Our target was a DNA-binding transcriptional regulator of the ArsR family, from the Terrabacteria group. The site was a mostly helical patch flanked by loops, where exposed hydrophobic side chains lay between charged ones.

The target had this sequence: MSEDVFKALADPTRRTILDELVDRDGQSLFEICSRLAMKHGLALSRQAVSQHLAVLEAAGLVVPRREGRYKFHDLDTRPLDQIVTRWLTPRAPQATPASPAPGTHPTPEAPESTP

The starting binder, a nanobody of 116 residues, had this one: QLQLVESGGGLVQAGGSMRLSCAASGSITDNIAGWHRQAPGKQRELVAAIDEEDTYYDDSVKGRFTISRDNTKNTVYLQMNSLKVEDTAVYYCARAVVATGGPLYWGQGTQVTVSS

Computed backbone of the complex, before any changes:
């Protein structure tokens, strides 16, 4: 799961697909193709876009949903929570951390000679 | 190199119909063609798209607008029925060539005004 998310995000086309799903969720394959071509100049075949979607599905970032004859693609950002939790979530709020001790062990700090 | 010319815009009463045309200077095989619109003060939005196999419509126009193509004339059409005042916008056609991954081409735009 987590490795699949990093692999999925590495490709700029897949990031653009995610951006479009943020803009409008629940798109058919052809709507995604159309938005990539018409808004981003990425004129990719249906097969190429389907392959990108399969990678996003394997990472859990896209969830397919069938209604009638059509397959729609829903965005699920929950797999991104590992990135937020790991690197973007601040540690718990603290009162201003007191630096309790005056300085660490002072090094003998003869300054390096200046040239 | 690919040139697109829109035509067919104008003034129409609410509830009326209008057909836009977008003629291309070259073949439209393996193109995704789309119609966009931009109302005053708003962002340009994709309204409908077509390729050789499928069509897409924005929810705001579904059931009222029909996109179609005539490859022998290198032309894409937008039939707009049951027009509403909120359909008032400049309509742009656009094309992208899938076979070459080529650039996005735009027409000049045609004004559609729906009066109440």
């Amino acid at each position: 799961m987590s490795e699949d998310v990093f692999k999925a995000l590495a490709d700029p086309t897949r990031r653009t697909i995610l951006d479009e799903l943020v803009d409008r969720d629940g798109q058919s394959l052809f709507e995604i193709c159309s938005r990539l071509a018409m808004k981003h100049g990425l004129a990719l075949s249906r097969q190429a876009v389907s392959q990108h979607l399969a990678v996003l599905e394997a990472a859990g970032l896209v969830v397919p949903r069938r209604e009638g004859r059509y397959k729609f693609h829903d965005l699920d950002t929950r797999p991104l929570d590992q990135i937020v939790t790991r690197w973007l979530t601040p540690r718990a709020p603290q009162a201003t951390p007191a630096s309790p001790a005056p300085g660490t062990h002072p090094t003998p700090e003869a300054p390096e000679s200046t040239p | 190199q690919l040139q697109l010319v829109e035509s067919g815009g104008g003034l129409v009463q609410a509830g009326g119909s209008m057909r836009l045309s977008c003629a291309a200077s070259g073949s439209i095989t393996d193109n995704i063609a789309g119609w966009h619109r931009q109302a005053p003060g708003k962002q340009r939005e994709l309204v409908a798209a077509i390729d050789e196999e499928d069509t897409y419509y924005d929810d705001s126009v579904k059931g009222r607008f029909t996109i179609s193509r005539d490859n022998t004339k290198n032309t894409v059409y937008l039939q707009m029925n049951s027009l509403k005042v909120e359909d008032t916008a400049v309509y742009y056609c656009a094309r992208a060539v899938v076979a070459t991954g080529g650039p996005l081409y735009w027409g000049q735009g045609t004004q559609v005004t729906v009066s109440s």

Every structure and every effect on binding described here was computed, not measured. Residues are numbered sequentially along each chain, without an antibody scheme.

At the start, the target's Phe30 was surrounded by the binder's Ile32, from CDR1, and by much of CDR2. The target's Met38 lay against binder residues Ile32, His36, Leu46 and Leu104. The binder's Asp51, Glu53 and Asp54 formed salt bridges with target Arg46, and its Asp59 paired with target Arg24. This design was our first reference, meaning the best so far, from which each candidate was made and against which it was judged.

The first candidate changed glycine 34 to isoleucine in CDR1 and tyrosine 56 to phenylalanine in CDR2. Gly34 had only grazed the target's Met38, while Tyr56 had rested against target Phe30 and Glu31, hydrogen bonding to the latter. Following these replacements, the binder was predicted to bind less tightly. Ile34 reached the target's Ser34 and Met38, but the binder's Ile32 lost its hold on target Cys33 and Met38. Phe56 kept the ring contacts without the hydrogen bond. Either crowding or the missing hydroxyl could have been responsible.

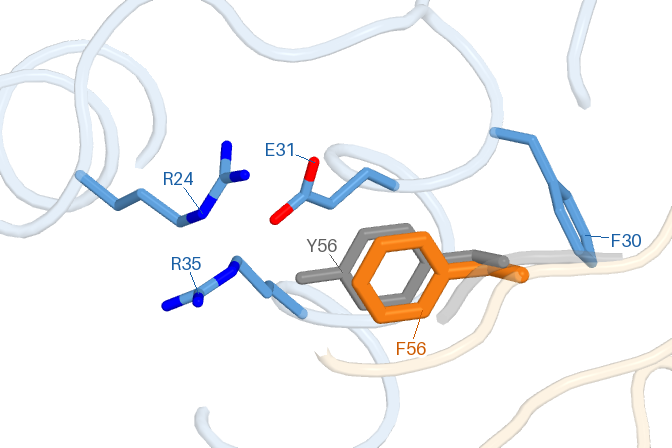
Tyrosine 56 to phenylalanine, with the old side chain in gray, the new one in orange, and target Arg24, Phe30, Glu31 and Arg35 in blue. Throughout, dashed lines are the polar contacts of just the one model drawn; the discussion ignores those that don't recur across predictions.

The next candidate changed glycine 34 to tryptophan, again at the edge of the target's Met38. The binder bearing it was predicted to underperform the reference by a wide margin. The complex could not be modelled reliably, so there were no new contacts to read. The large indole ring probably had no room against the target helix.

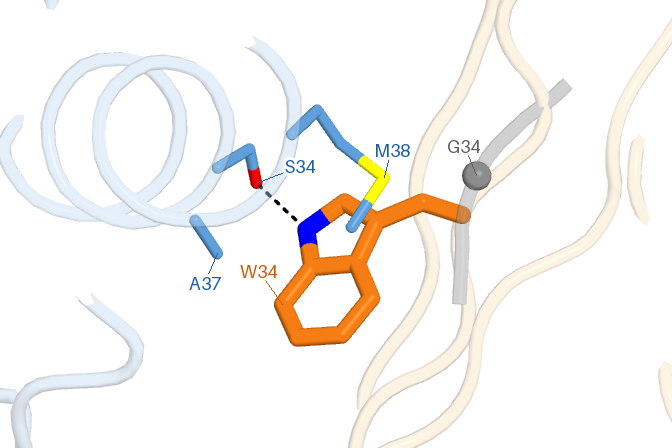
Glycine 34 to tryptophan, with target Ser34, Ala37 and Met38.

Then came threonine 55 to alanine, at a CDR2 position that only brushed the target's Phe30. The predicted consequence was strengthened binding, and this candidate became the reference. Ala55 remained just as peripheral, while the binder's Leu46 and Ala49 eased away from target Ser34 and Phe30, respectively. The contacts did not explain the gain.

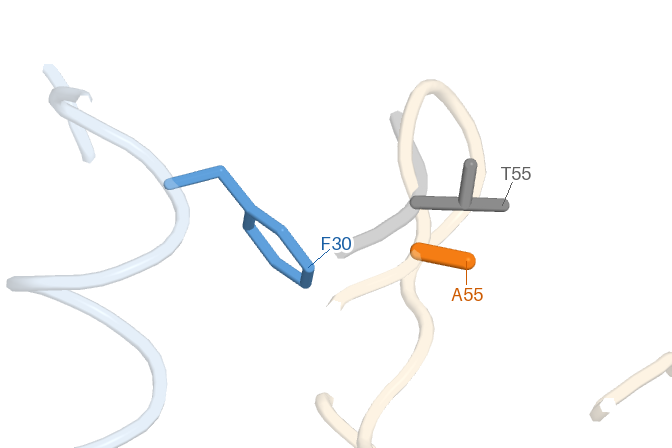
Threonine 55 to alanine, with target Phe30.

With Ala55 carried forward, we came to glycine 102 to phenylalanine in CDR3. The glycine had made glancing contact with the target's Gly41 and Ala43. Following this replacement, the binder was expected to bind about as tightly as the reference, which stayed in place. The ring found no lasting partner on the target, so it presumably added little buried surface.

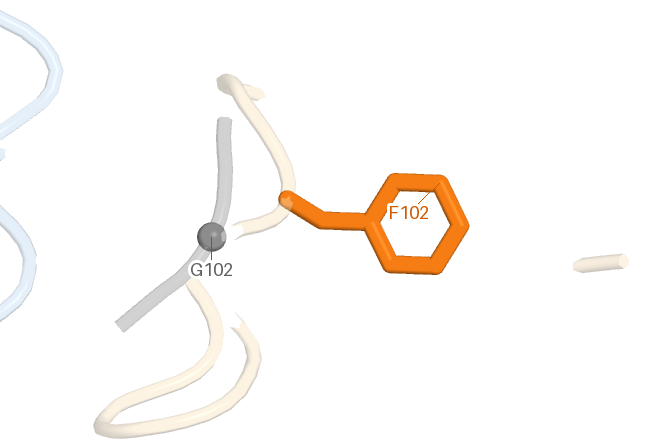
Glycine 102 to phenylalanine, with no target residue near enough to be drawn.

Another candidate changed aspartate 54 to arginine in CDR2. The aspartate had touched the target's Phe30 and formed a salt bridge with its Arg46. The binder bearing the arginine fell short of the reference in the prediction. Arg54 still touched Phe30, but the salt bridge was gone, and a new backbone hydrogen bond between binder Ala99 and target Ala43 did not compensate. The likely cost was trading a negative charge for a positive one near Arg46.

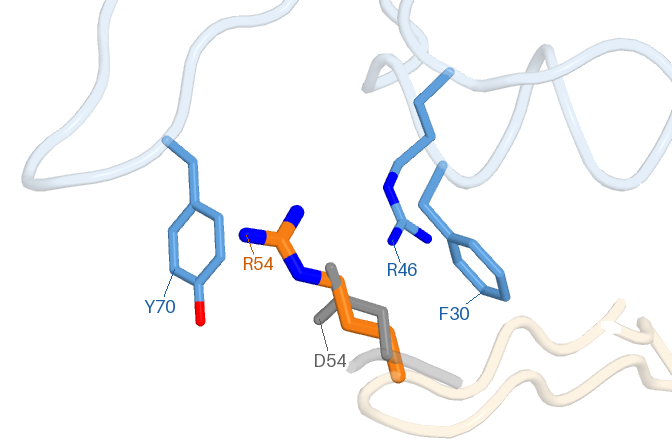
Aspartate 54 to arginine, with target Phe30, Arg46 and Tyr70.

Next was glycine 34 to leucine, at the CDR1 position that skimmed the target's Met38. The computed consequence was greatly weakened binding. Leu34 pressed against target Ser34, Ala37 and Met38, but the binder's Ile32 again lost Cys33 and Met38. Its Tyr56 also lost the hydrogen bond that, in this reference, went to target Arg35. A side chain here seemed to win contacts by displacing its neighbours, which would suggest that the small glycine was letting the surfaces come close.

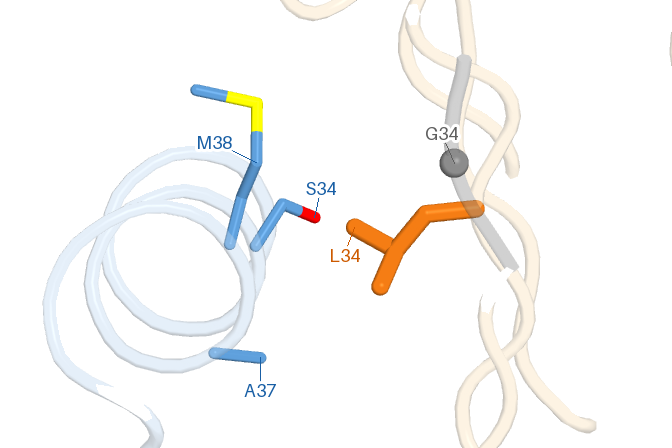
Glycine 34 to leucine, with target Ser34, Ala37 and Met38.

The following candidate combined glycine 34 to phenylalanine with tyrosine 56 to arginine. The glycine had lain just within reach of target Met38, and the tyrosine had met target Phe30, Glu31 and Arg35. After these replacements, the binder was predicted to bind far less tightly. No trustworthy arrangement of the complex emerged. Bulk at position 34 was a plausible cause, given leucine and tryptophan there, but the arginine's share could not be separated out.

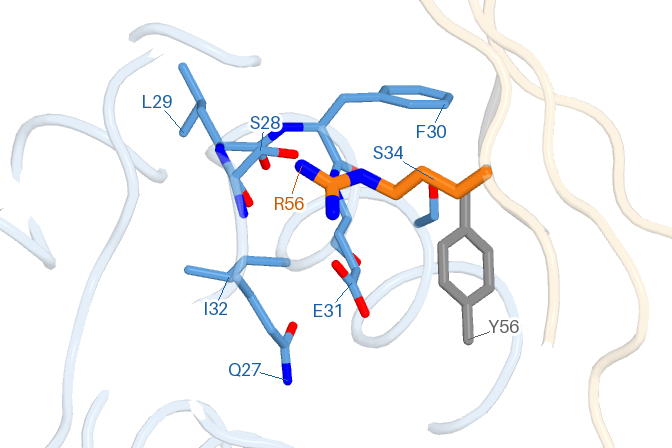
Tyrosine 56 to arginine, laid onto the earlier design's pose, with target residues including Phe30, Glu31 and Ser34.

We then had alanine 33 to valine in CDR1, where the alanine had scarcely met the target's Met38. The binder bearing valine was predicted to outperform the reference, and took its place. Val33 itself came no more into contact, but over in CDR3, Ala99 and Thr100 gained backbone hydrogen bonds with the target's Ala43. The effect was probably indirect, with valine perhaps firming up the packing that supported the binder's loops.

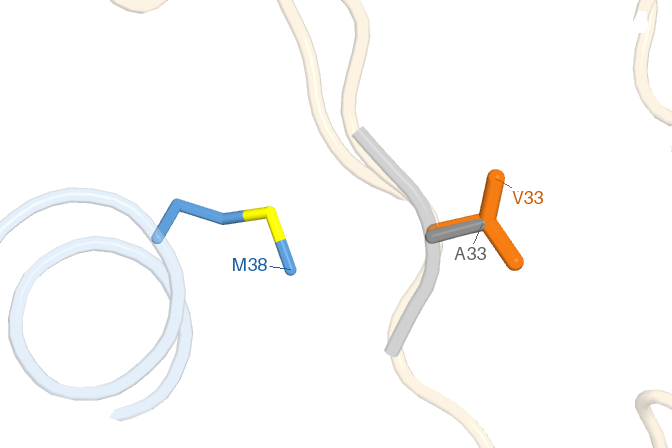
Alanine 33 to valine, with target Met38.

On the design now carrying Val33 and Ala55, the next replacement was glycine 101 to phenylalanine. This CDR3 glycine had shared a backbone hydrogen bond with the target's Ala43. The modelled consequence was weakened binding. Phe101 only brushed target Gly41, and neither it nor the binder's Thr100 kept its bond to Ala43. Glycine allows backbone angles that other residues resist, so phenylalanine may have distorted the loop while offering little in return.

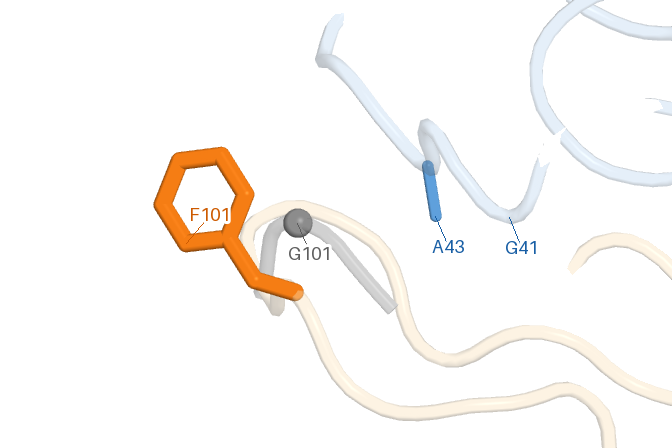
Glycine 101 to phenylalanine, with target Gly41 and Ala43.

Back in CDR2, a candidate changed aspartate 54 to glutamate. In the current reference, the aspartate touched target Phe30 but no longer bridged to Arg46. Following the replacement, predicted binding was about as tight as before, and the reference stood. Glu54 kept the Phe30 contact and reached Arg46, while the binder's Glu53 lost its own bridge to that arginine. One acid apparently stood in for another, with the loop's charge unchanged.

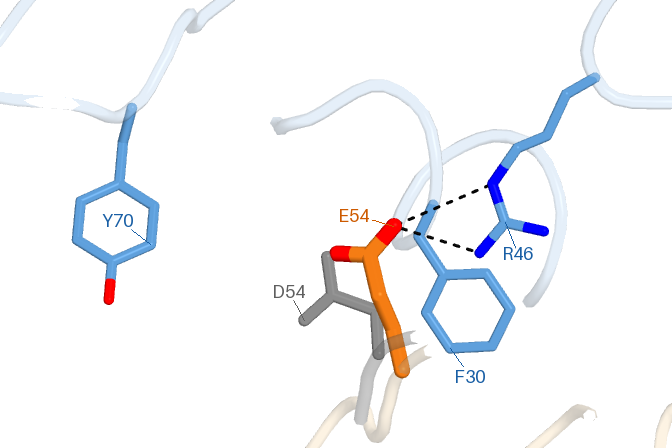
Aspartate 54 to glutamate, with target Phe30, Arg46 and Tyr70.

Then came alanine 49 to tyrosine, also in CDR2, where the alanine had lightly touched the target's Phe30 and Ser34. The binder bearing tyrosine fell far below the reference in predicted binding. Tyr49 lay against target Ser34, Arg35 and Met38, and the whole binder shifted. Some other contacts formed, but its Asp51 and Glu53 lost their salt bridges to target Arg46. The ring seemed to act as a wedge, levering the acidic loop away from its partner.

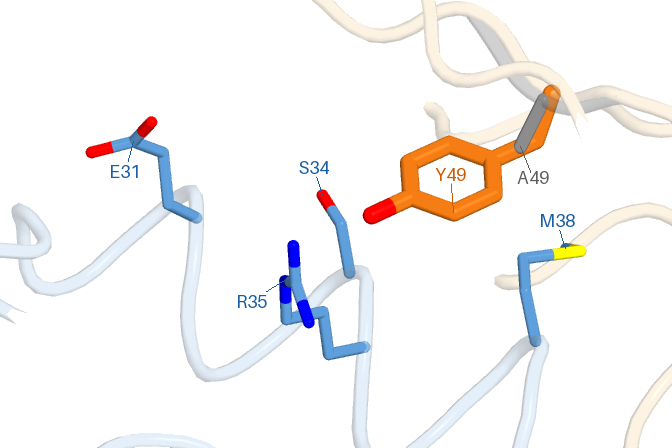
Alanine 49 to tyrosine, with the old binder laid onto the new pose beside target Glu31, Ser34, Arg35 and Met38.

The next candidate paired tyrosine 56 to alanine in CDR2 with valine 97 to asparagine in CDR3. The tyrosine had leaned on target Phe30 and Glu31 and hydrogen bonded to Arg35, while the valine had hardly reached target Ala43. The predicted consequence was stronger binding, and both replacements passed into a new reference. Ala56 kept the contacts with Phe30 and Glu31, without the hydrogen bond. The binder's Ile32, Ala49 and Val98 gained contact with target Ser34, Phe30 and Ala43, respectively, while the CDR3 backbone bonds to Ala43 disappeared. Closer packing may have outweighed the lost bonds, but neither replacement was tried alone, so neither could take the credit.

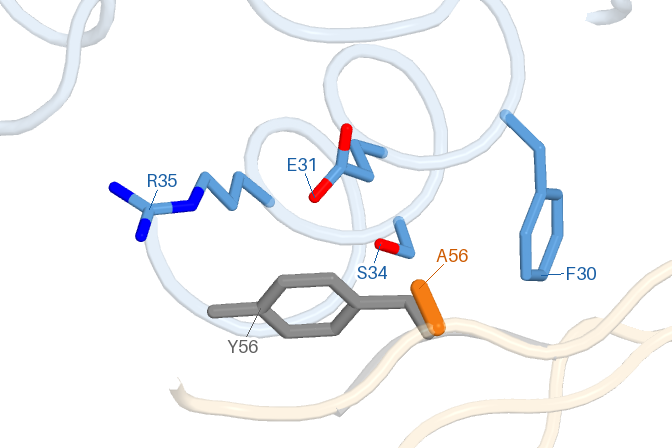
Tyrosine 56 to alanine, with target Phe30, Glu31, Ser34 and Arg35.

From there, a candidate changed alanine 55 to glycine, at the CDR2 position on the fringe of target Phe30. Following this replacement, the binder was expected to hold the target about as tightly as the reference, and alanine stayed. Gly55 was equally marginal to the interface, suggesting that the methyl group had contributed little.

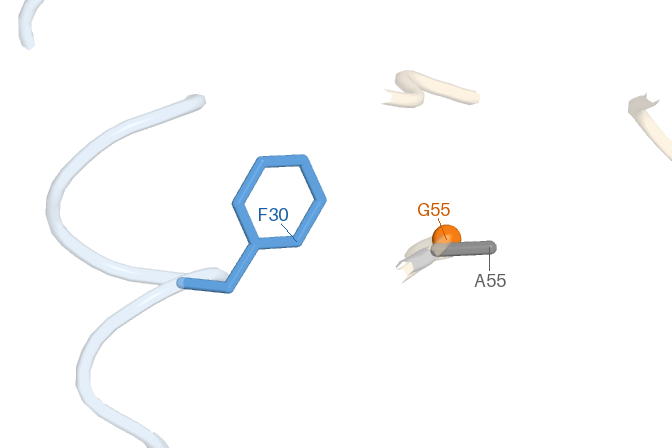
Alanine 55 to glycine, with target Phe30.

Another changed alanine 55 to valine, starting from the same faint contact with target Phe30. The binder bearing valine performed like the reference in the prediction and was not carried forward. Val55 also only skirted Phe30. Since valine is branched like threonine, branching alone was a poor explanation for the earlier gain. Removing threonine's hydroxyl may have mattered more, although the surrounding design had changed in the meantime.

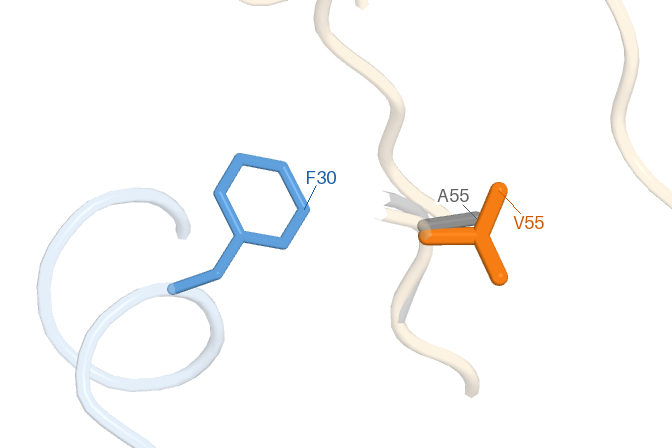
Alanine 55 to valine, with target Phe30.

One position earlier in CDR2, we had aspartate 54 to glycine. In this reference, the aspartate rested against the target's Phe30 and made no salt bridge. The predicted consequence was weakened binding, and the aspartate stayed. Gly54 kept only a faint contact with Phe30. The lost packing may have contributed, as may the loss of negative charge near target Arg46, which would also fit the results with glutamate and arginine here.

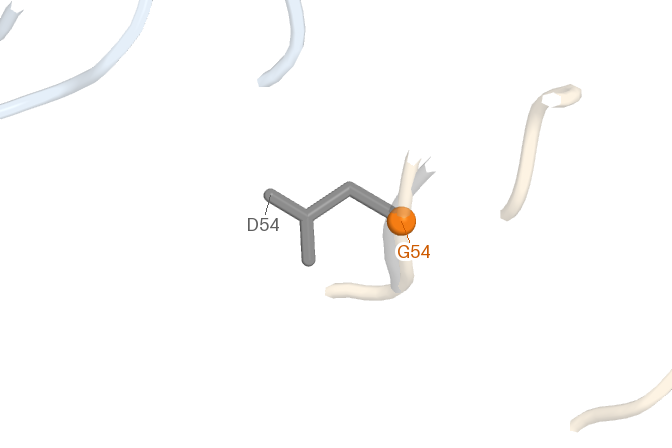
Aspartate 54 to glycine, with the old binder laid onto the new pose and no target residue near enough to be drawn.

In CDR1, a candidate changed valine 33 to isoleucine, where the valine had only grazed the target's Met38. Following this replacement, computed binding was about as tight as before, and the reference kept its valine. Ile33 made the same faint contact, so its extra carbon apparently neither helped nor got in the way.

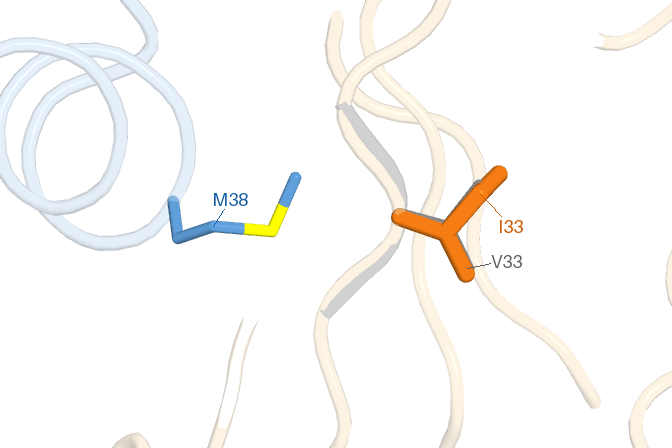
Valine 33 to isoleucine, with target Met38.

The best design overall carried alanine 33 to valine, threonine 55 to alanine, tyrosine 56 to alanine and valine 97 to asparagine. It was predicted to bind far better than the start, and its interface was modelled with confidence.

This was its sequence: QLQLVESGGGLVQAGGSMRLSCAASGSITDNIVGWHRQAPGKQRELVAAIDEEDAAYDDSVKGRFTISRDNTKNTVYLQMNSLKVEDTAVYYCARANVATGGPLYWGQGTQVTVSS

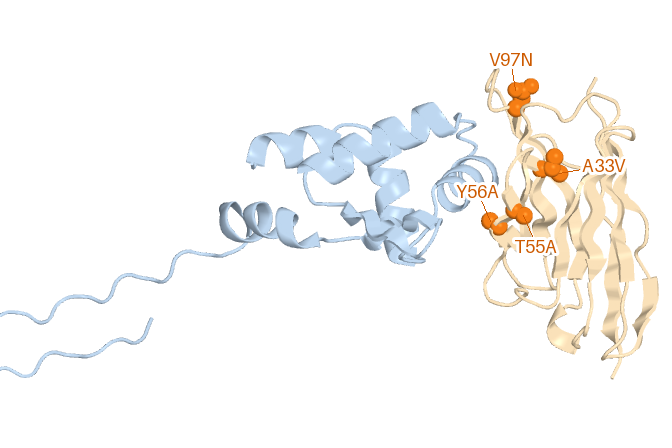
The whole final complex, with the target in pale blue, the binder in pale orange, and the side chains that differ from the start as orange spheres.

So what did this target want from a binder? The predictions favored a close fit around its Phe30 and Met38. The binder's hydrophobic Ile32 spanned both, its CDR2 wrapped Phe30, and its His36, Leu46 and Leu104 covered Met38, while its Val98 lay along the target loop from Ala43 to Ser45. Acids met the target's arginines, with binder Asp51 and Glu53 paired to Arg46 and binder Asp59 to Arg24. Either acid suited binder position 54, where arginine and glycine both did worse.

The predictions also favored small residues where the binder approached the target helix, namely glycine at 34 and alanine at 49. Every large loss involved added bulk at one of these two positions. Alanine at 56 was favored together with asparagine at 97. At the binder's margins, valine or isoleucine suited position 33, and alanine, glycine or valine suited 55. In CDR3, phenylalanine brought nothing at 102 and was best avoided at 101, where the predictions favored keeping the glycine.